# Reshaping an antibody interface against YaaA

The starting design is an antibody Fv set against the bacterial S4 domain-containing protein YaaA, with its heavy chain making most of the contacts. All structures and changes in binding described here are computed, not measured.

Target: MKIETEYIKLDSFLKAENIVASGGEAKIIIAEGGVRVNGEVETRRGRKLRPGDRVEAGGETLVVE

Starting design: VH: QVQLVQSGAEVKKPGASVKVSCKASGYTFTVYIMNWMRQAPGQGLEWMGWILGLQGRTKYADKFQGRVTFTLDTSISTAYMELSRLRSDDTAVYYCARSNPANGGELDYWGQGTLVTVSS VL: DVVMTQSPLSLPVTLGQPASISCRSSQSVLRSNGYNELHWYLQKPGQSPQLLIYKVSNRASGVPDRFSGSGSGTDFTLKISRVEAEDVGVYYCMQGLQIPYTFGQGTKLEIK

Folding the sequences together gives this model.
């Protein structure tokens, strides 16, 4: 997904990419270790993502652009 | 105490369909992927696809596309695999196994298997 | 599809002796994060497969330390330092990087 801002928070990114339907679902999947950012498990829902960051979640690999 | 319990053995005729259930317990059902594999008698393992409770996302191996459907009933933490237009070479033990969506293919807990026999 | 090739397919071993199983993938199974998505399963007689080693070298919960895994890229090895009677079964390697996920043919370990 392409962003117009300096960054997007991880939970917002997952919702915008339709990996989750809500912030509550994002919180759960992130807390359970179901999300990787740049290959590492990320448990912080507010993790800042910038262009070039890679997110693995929901069986998908997604890039911030 | 993660546990996956599958439905019992089935005998089917060619052309029929079969629906195998996999009831999960001991974890947050909707955040883990449920994978389906099969193993023909005396043969190796074959991955059929997976389903994830978040958004009902699915992936099917191309070989089974159009014949297999995965569904969930999240109210009873149960996954289903339905295979249609059965042939004799669909005779196999069918397994469910879970994986974390961040760890592709890492199948940490398996069901006991369900024998499906297809004979004329 | 990524083809996983195991050798040997049959492995008779004397109790207490070491065993080694090779797994080769037709393509790299290295994820961009530096981990190889290569896993080993053991299917004991009459049982479901069980996870033995994940990501090449990490033992699953409850797996004895006589089991070890190594390798990278396309060439991987499972080793058992001293085979015990409970180790009998079929060992499968599996790649979890690319859909469809694929298994090796299996290596049947038997006590001779």
């Amino acid at each position: 997904m392409k962003i117009e801002t300096e960054y997007i928070k991880l939970d917002s990114f997952l919702k915008a990419e339709n990996i989750v339907a809500s912030g509550g679902e994002a919180k759960i999947i992130i807390a359970e270790g179901g999300v990787r950012v740049n290959g590492e498990v990320e448990t912080r829902r507010g993790r800042k993502l910038r262009p070039g960051d890679r997110v693995e979640a929901g069986g998908e690999t997604l890039v911030v652009e | 105490q993660v546990q996956l319990v599958q439905s019992g053995a089935e005998v089917k005729k060619p052309g029929a369909s079969v629906k195998v259930s996999c009831k999960a317990s001991g974890y947050t059902f909707t955040v883990y992927i449920m994978n389906w594999m099969r193993q023909a008698p005396g043969q190796g393992l074959e991955w059929m696809g997976w389903i994830l409770g978040l958004q009902g996302r699915t992936k099917y191996a191309d070989k089974f596309q159009g014949r297999v459907t995965f569904t969930l009933d999240t109210s009873i933490s149960t996954a289903y695999m339905e295979l249609s237009r059965l042939r004799s070479d669909d005779t196999a033990v069918y397994y469910c196994a879970r994986s974390n969506p961040a760890n592709g293919g890492e199948l940490d807990y398996w069901g006991q298997g369900t024998l499906v026999t297809v004979s004329s | 599809d990524v083809v996983m090739t195991q050798s040997p397919l049959s492995l008779p071993v004397t109790l207490g002796q070491p065993a080694s199983i090779s797994c080769r993938s037709s393509q790299s199974v290295l994820r961009s994060n530096g981990y190889n998505e290569l896993h080993w399963y053991l299917q004991k007689p009459g049982q479901s497969p069980q996870l033995l080693i994940y990501k090449v070298s990490n033992r699953a919960s409850g797996v004895p330390d006589r089991f070890s895994g190594s390798g990278s890229g396309t060439d991987f090895t499972l080793k058992i330092s001293r085979v015990e009677a409970e180790d009998v079964g079929v060992y499968y390697c599996m790649q979890g990087l690319q859909i469809p996920y694929t298994f090796g043919q299996g290596t049947k370990l038997e006590i001779k």

Numbering is sequential along each chain. Binder residues are marked heavy or light; all others are the target's.

Heavy Val31 and Leu54 rest on the target helix bearing Ile29. Heavy Trp50 and Leu52 cover target Gly59 and Gly58, while heavy Arg57 and Lys59 form salt bridges with target Glu60. In CDR-H3, heavy Ala102 and Asn103 hydrogen-bond to target Arg36. Light Arg31 pairs with target Glu56. This design is the first running best.

## Round 1: light S32T

Problem: Light Ser32, in CDR-L1, has no stable target contact. What does threonine do here?

Solution: Predicted affinity is about the same, so serine stays. Threonine only grazes target Arg54, and light Asn33 loses its contacts with target Gly39. The position seems peripheral.

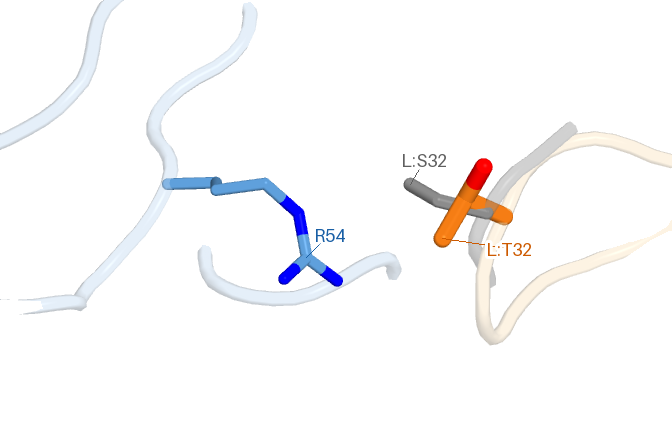
Light S32T beside target Arg54, with the old side chain gray, the new one orange and the target blue. The close-ups each come from a single predicted structure, whose polar contacts are dashed; a bond that most other predictions lack is treated as absent in the text.

## Round 2: heavy N100F

Problem: Heavy Asn100 lightly touches target Glu32, Gly33 and Gly34. How does phenylalanine fare?

Solution: The modelled interaction gets far weaker, and asparagine stays. No reliable pose emerges, so crowding of the target backbone by the ring is only a guess.

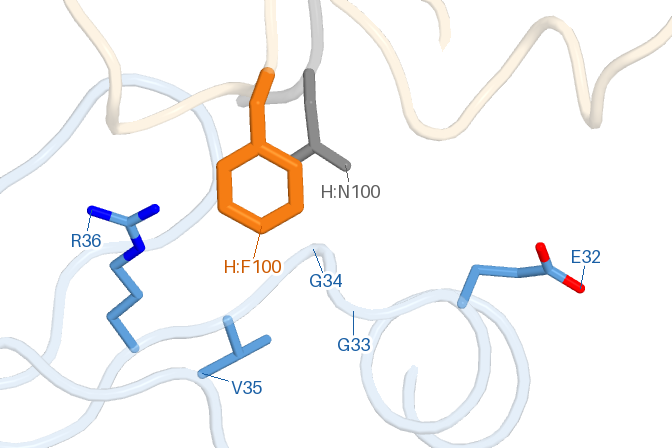
Heavy N100F with target Glu32 through Arg36.

## Round 3: heavy G104P

Problem: Heavy Gly104, in CDR-H3, makes no consistent target contact. What follows from proline?

Solution: The replacement is expected to enhance affinity and joins the running best. Proline makes no steady contact either, so contacts do not explain the gain. Its restricted backbone may hold the loop in a shape suited to binding.

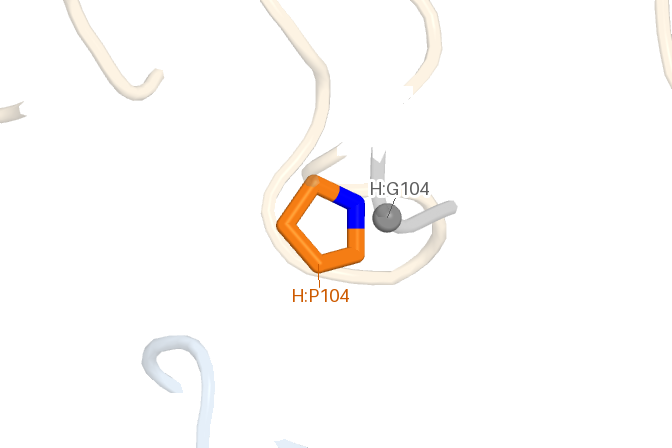
Heavy G104P, with no target residue near enough to draw.

## Round 4: heavy T28H

Problem: Heavy Thr28, in CDR-H1, brushes Ile28 and Glu32 on the target helix. What does histidine change?

Solution: The modelled interaction gets stronger, and histidine is carried forward. It lies against both residues and hydrogen-bonds to Glu32. A larger, polar ring probably suits this pairing of a hydrophobic residue and an acid.

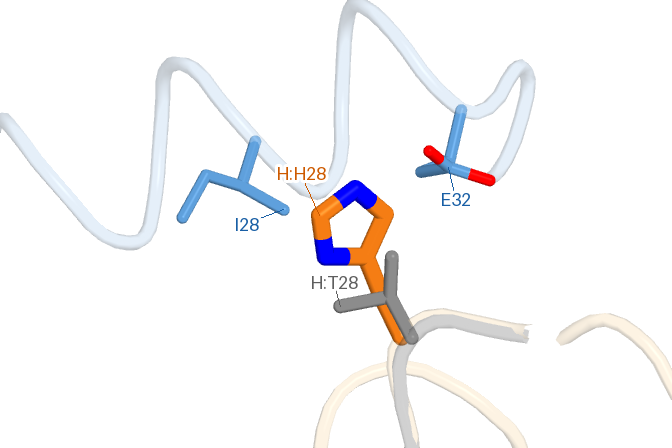
Heavy T28H with target Ile28 and Glu32.

## Round 5: heavy H28N

Problem: Heavy His28 now packs against target Ile28 and Glu32, hydrogen-bonding to the latter. How does asparagine compare?

Solution: It is expected to reduce affinity, so histidine remains. Asparagine only skims the two residues and loses the bond. Like threonine, it is polar but apparently lacks the ring's reach and surface.

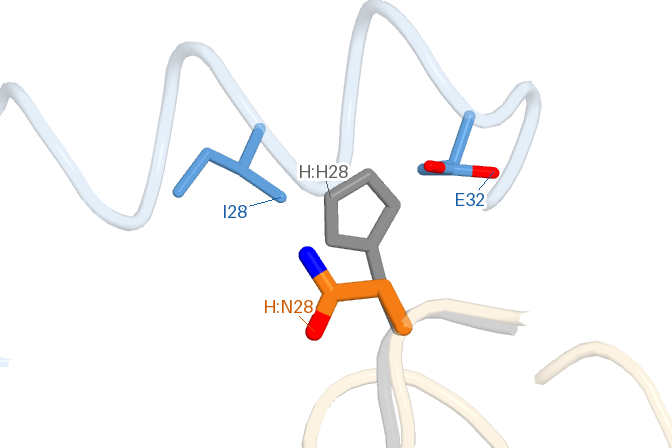
Heavy H28N with target Ile28 and Glu32.

## Round 6: heavy P101E

Problem: Heavy Pro101 grazes target Ile29, Gly34, Gly58 and Gly59. What happens with glutamate?

Solution: Predicted affinity falls sharply, and proline is kept. The pose is too uncertain to interpret. Plausibly, a charge is unwelcome among these uncharged residues, and the loop misses proline's rigidity.

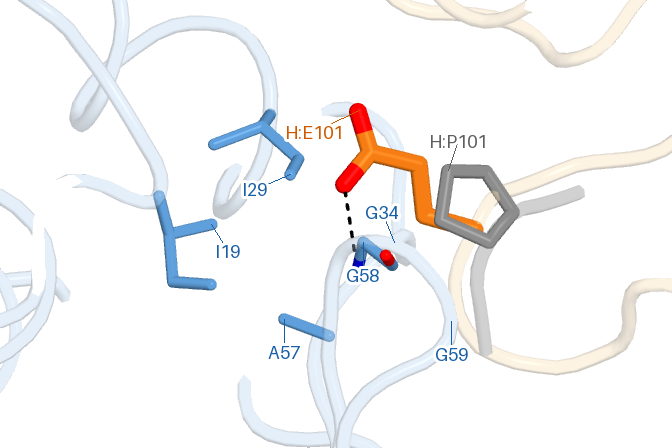
Heavy P101E with target residues including Ile29, Gly34, Gly58 and Gly59.

## Round 7: light S32E

Problem: Light Ser32 now just reaches target Arg54. What does a negative charge do?

Solution: The modelled interaction is about as strong as before, and serine stays. Glutamate brushes Arg54 without forming a salt bridge, perhaps because both remain surrounded by water. Heavy-chain contacts shift with no evident net benefit.

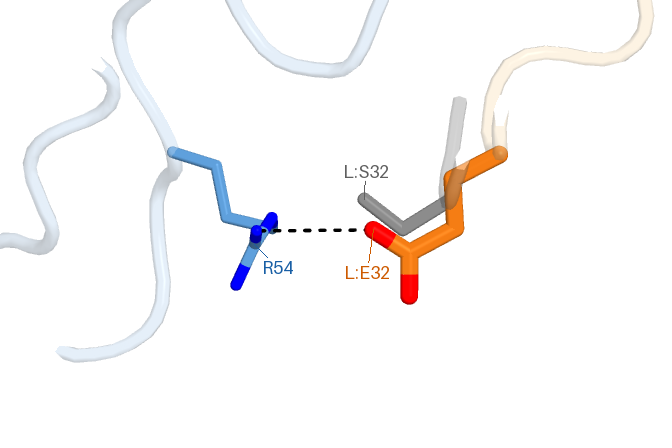
Light S32E with target Arg54.

## Round 8: light R31E

Problem: In the running best, light Arg31 only skims target Glu56 and Thr61. What comes of reversing its charge?

Solution: Little change in affinity is expected, and the replacement is not adopted. The new acid sits near the likewise negative Glu56. Arginine's loose contact may have left little to lose, and solvent may soften the repulsion.

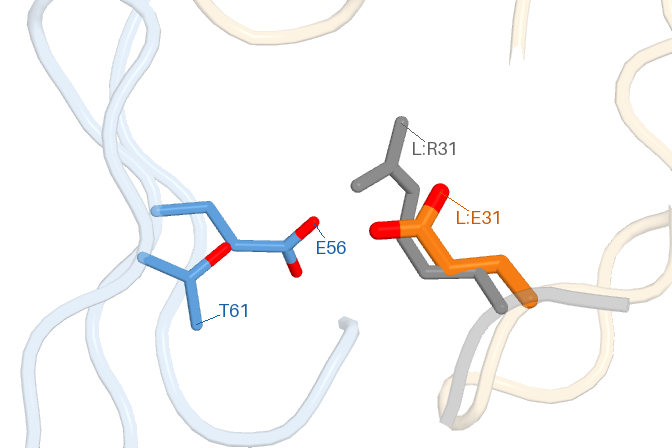
Light R31E with target Glu56 and Thr61.

## Round 9: heavy A102L

Problem: Heavy Ala102 nestles against target Gly34 and Arg36, hydrogen-bonding to both through its backbone. How does leucine fare?

Solution: It is expected to reduce affinity greatly, so alanine stays. Leucine touches Gly34, Val35, Arg36 and Glu56, but the backbone bonds vanish, as does the salt bridge from heavy Lys59 to target Glu60. Its bulk probably pushes the loop away.

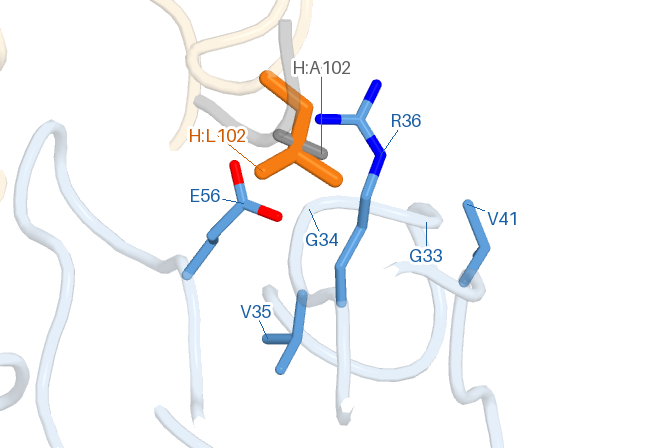
Heavy A102L with target residues including Gly34, Val35, Arg36 and Glu56.

## Round 10: heavy L54Y

Problem: Heavy Leu54, in CDR-H2, leans on target Glu25 and Ile29. What does tyrosine do?

Solution: The modelled interaction gets weaker, and leucine is retained. Tyrosine keeps Glu25 but trades Ile29 for Ala21, while heavy His28 loses its bond to target Glu32. The longer ring may shift how the binder sits on the helix.

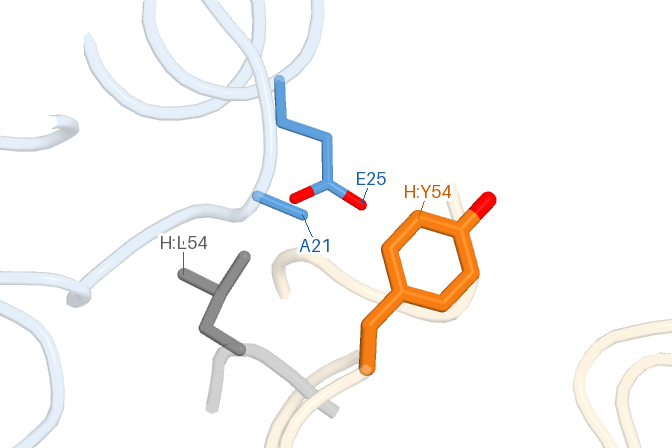
Heavy L54Y with target Ala21 and Glu25, the old binder overlaid on the new pose.

## Round 11: light S32M

Problem: Light Ser32 still grazes target Arg54. What follows from a long, nonpolar methionine?

Solution: Predicted affinity holds about level, so serine remains. Methionine makes the same glancing contact as threonine and glutamate, suggesting a tolerant spot on the rim.

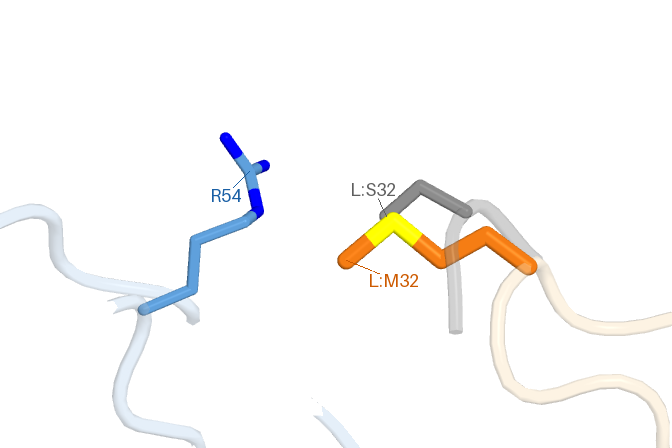
Light S32M with target Arg54.

## Round 12: light R31K

Problem: Light Arg31 loosely touches target Glu56 and Thr61. How does lysine compare?

Solution: Lysine is expected to enhance affinity and enters the running best. It forms a salt bridge with Glu56, despite lying near the positive Arg36. Light Asn33 gains a hydrogen bond to the target Gly39 backbone, and light Tyr35 one to target Glu40, though heavy His28 loses its bond to target Glu32. Since glutamate here changed little, the gain may reflect a better-seated CDR-L1 as much as charge.

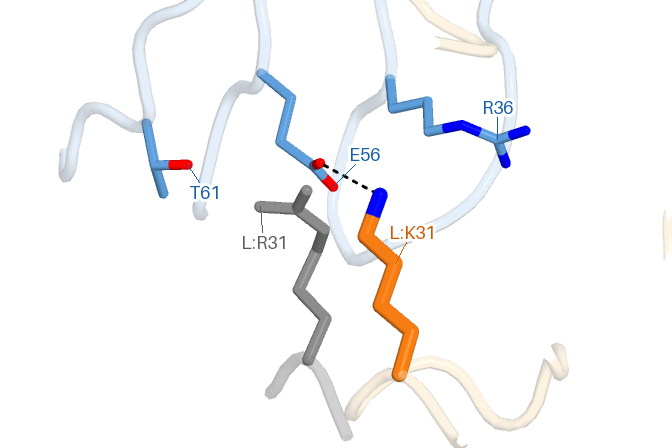
Light R31K with target Arg36, Glu56 and Thr61.

## Round 13: heavy Y32T

Problem: Heavy Tyr32 lies against target Glu32 and hydrogen-bonds to it. What happens with threonine?

Solution: The modelled interaction gets much weaker, and tyrosine stays. Threonine has no lasting contact, probably because its hydroxyl cannot reach. Heavy Ala102 also loses its packing against target Gly34 and Arg36, and a restored bond from heavy His28 to target Glu32 does not compensate.

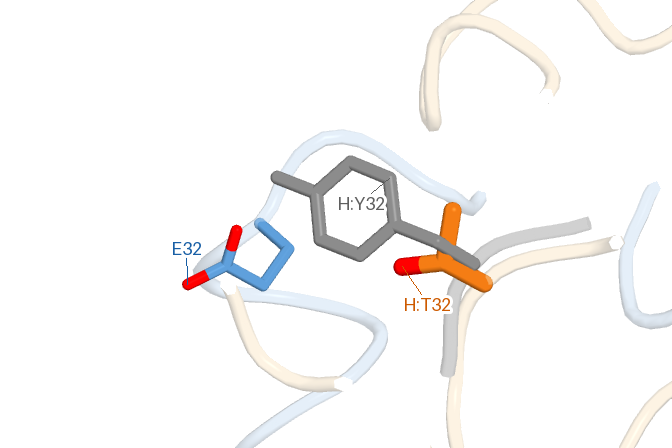
Heavy Y32T with target Glu32.

## Round 14: heavy A102N

Problem: Heavy Ala102 rests on target Gly34 and Arg36, its backbone bonding to Arg36. What does asparagine change?

Solution: Reduced affinity is expected, so alanine is kept. Asparagine touches the same residues as leucine did and hydrogen-bonds to the Gly33 backbone, but Arg36 loses its bonds to this position and to heavy Asn103. Extra size again seems to displace the loop, with the new bond perhaps limiting the cost.

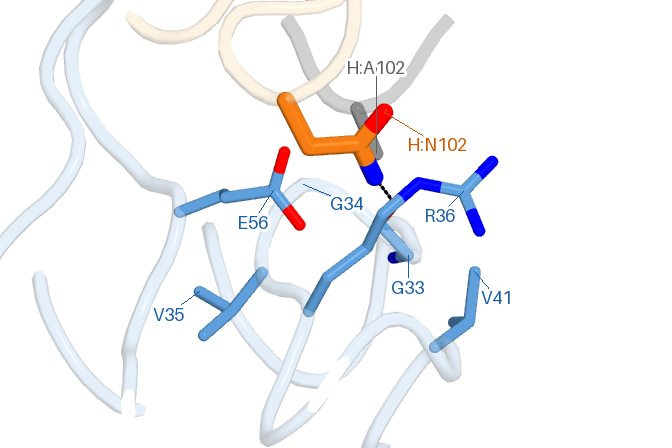
Heavy A102N with target residues including Gly33, Gly34, Arg36 and Glu56.

## Round 15: heavy P101H

Problem: Heavy Pro101 now brushes target Gly34 and Gly58. How does histidine fare?

Solution: A far weaker interaction is predicted, and proline remains. Histidine packs against Ile29, Gly34 and Gly58 and hydrogen-bonds to the Gly58 backbone, so its contacts do not explain the loss. Together with the glutamate result, this suggests that proline shapes the loop.

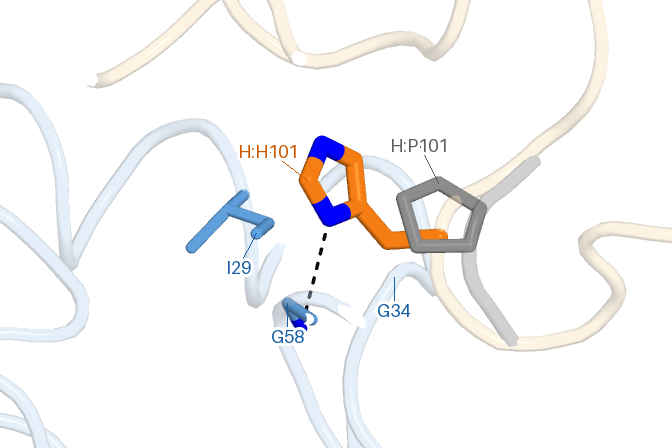
Heavy P101H with target Ile29, Gly34 and Gly58.

## Round 16: heavy R57K

Problem: Heavy Arg57 lies along target Ile19 and Glu60, forming a salt bridge with Glu60 and a hydrogen bond to the Gly58 backbone. How does lysine compare?

Solution: It is expected to reduce affinity sharply, so arginine stays. Lysine keeps both polar links but loses Ile19, and light-chain contacts shift. Arginine's broad, flat tip may fit this surface better, although these modest changes only partly explain so large a drop.

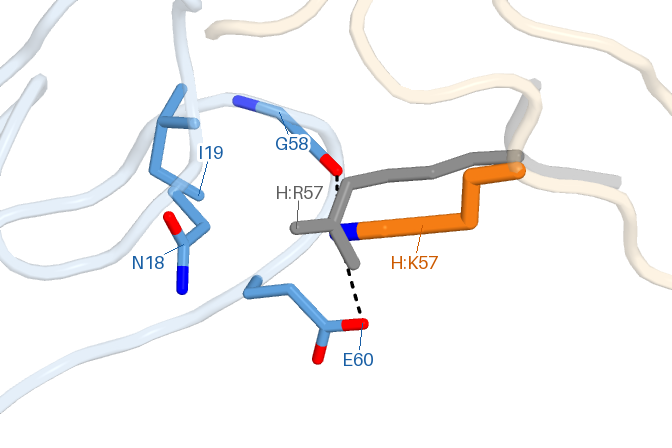
Heavy R57K with target Asn18, Ile19, Gly58 and Glu60.

## Round 17: heavy Q55N

Problem: Heavy Gln55 sits against Asn18 and Ile19 in a target loop. What does the shorter asparagine do?

Solution: The modelled interaction gets weaker, and glutamine is retained. Asparagine exchanges that packing for a hydrogen bond to the Gly58 backbone, and heavy Tyr32 stops packing against target Glu32. Glutamine's extra methylene probably lets it reach the loop.

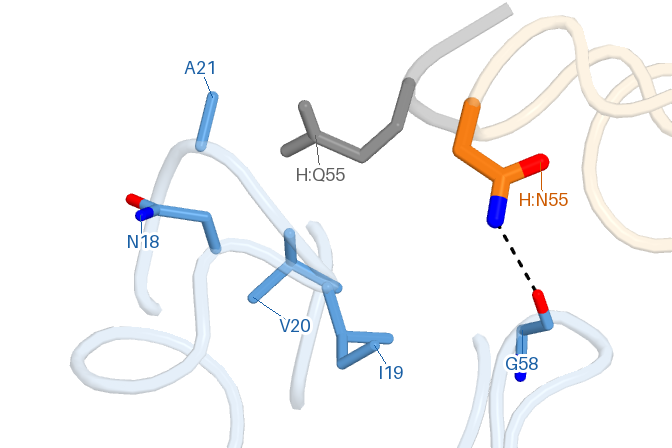
Heavy Q55N with target Asn18 through Ala21, and Gly58.

## What this target wants

The overall best design carries heavy T28H, heavy G104P and light R31K, and is predicted to bind far more strongly than the start.

Final design: VH: QVQLVQSGAEVKKPGASVKVSCKASGYHFTVYIMNWMRQAPGQGLEWMGWILGLQGRTKYADKFQGRVTFTLDTSISTAYMELSRLRSDDTAVYYCARSNPANPGELDYWGQGTLVTVSS VL: DVVMTQSPLSLPVTLGQPASISCRSSQSVLKSNGYNELHWYLQKPGQSPQLLIYKVSNRASGVPDRFSGSGSGTDFTLKISRVEAEDVGVYYCMQGLQIPYTFGQGTKLEIK

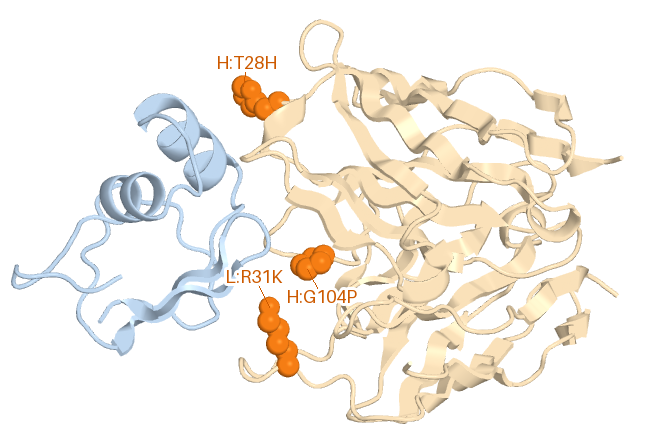
The final complex, with the target pale blue, the binder pale orange and the changed side chains as orange spheres.

At the target helix, the predictions favor polar rings at heavy His28 and Tyr32 facing target Glu32, and aliphatic side chains at heavy Val31 and Leu54 against target Ile29. Around target Ile19 and Glu60, they favor the reach of heavy Gln55 and Arg57. Heavy Trp50 and Leu52 cover the neighbouring glycines but were never varied.

In CDR-H3, they favor heavy Asn100, prolines at heavy 101 and 104, and a small heavy Ala102 whose backbone can approach target Arg36. Light Lys31 is preferred opposite target Glu56, whereas light position 32 is indifferent to the replacements tried.

The predictions argue against enlarging heavy positions 100 to 102, putting tyrosine at heavy 54, or shortening heavy 28, 32, 55 or 57. Neither extra contacts nor a conserved charge guarantees a stronger modelled interaction.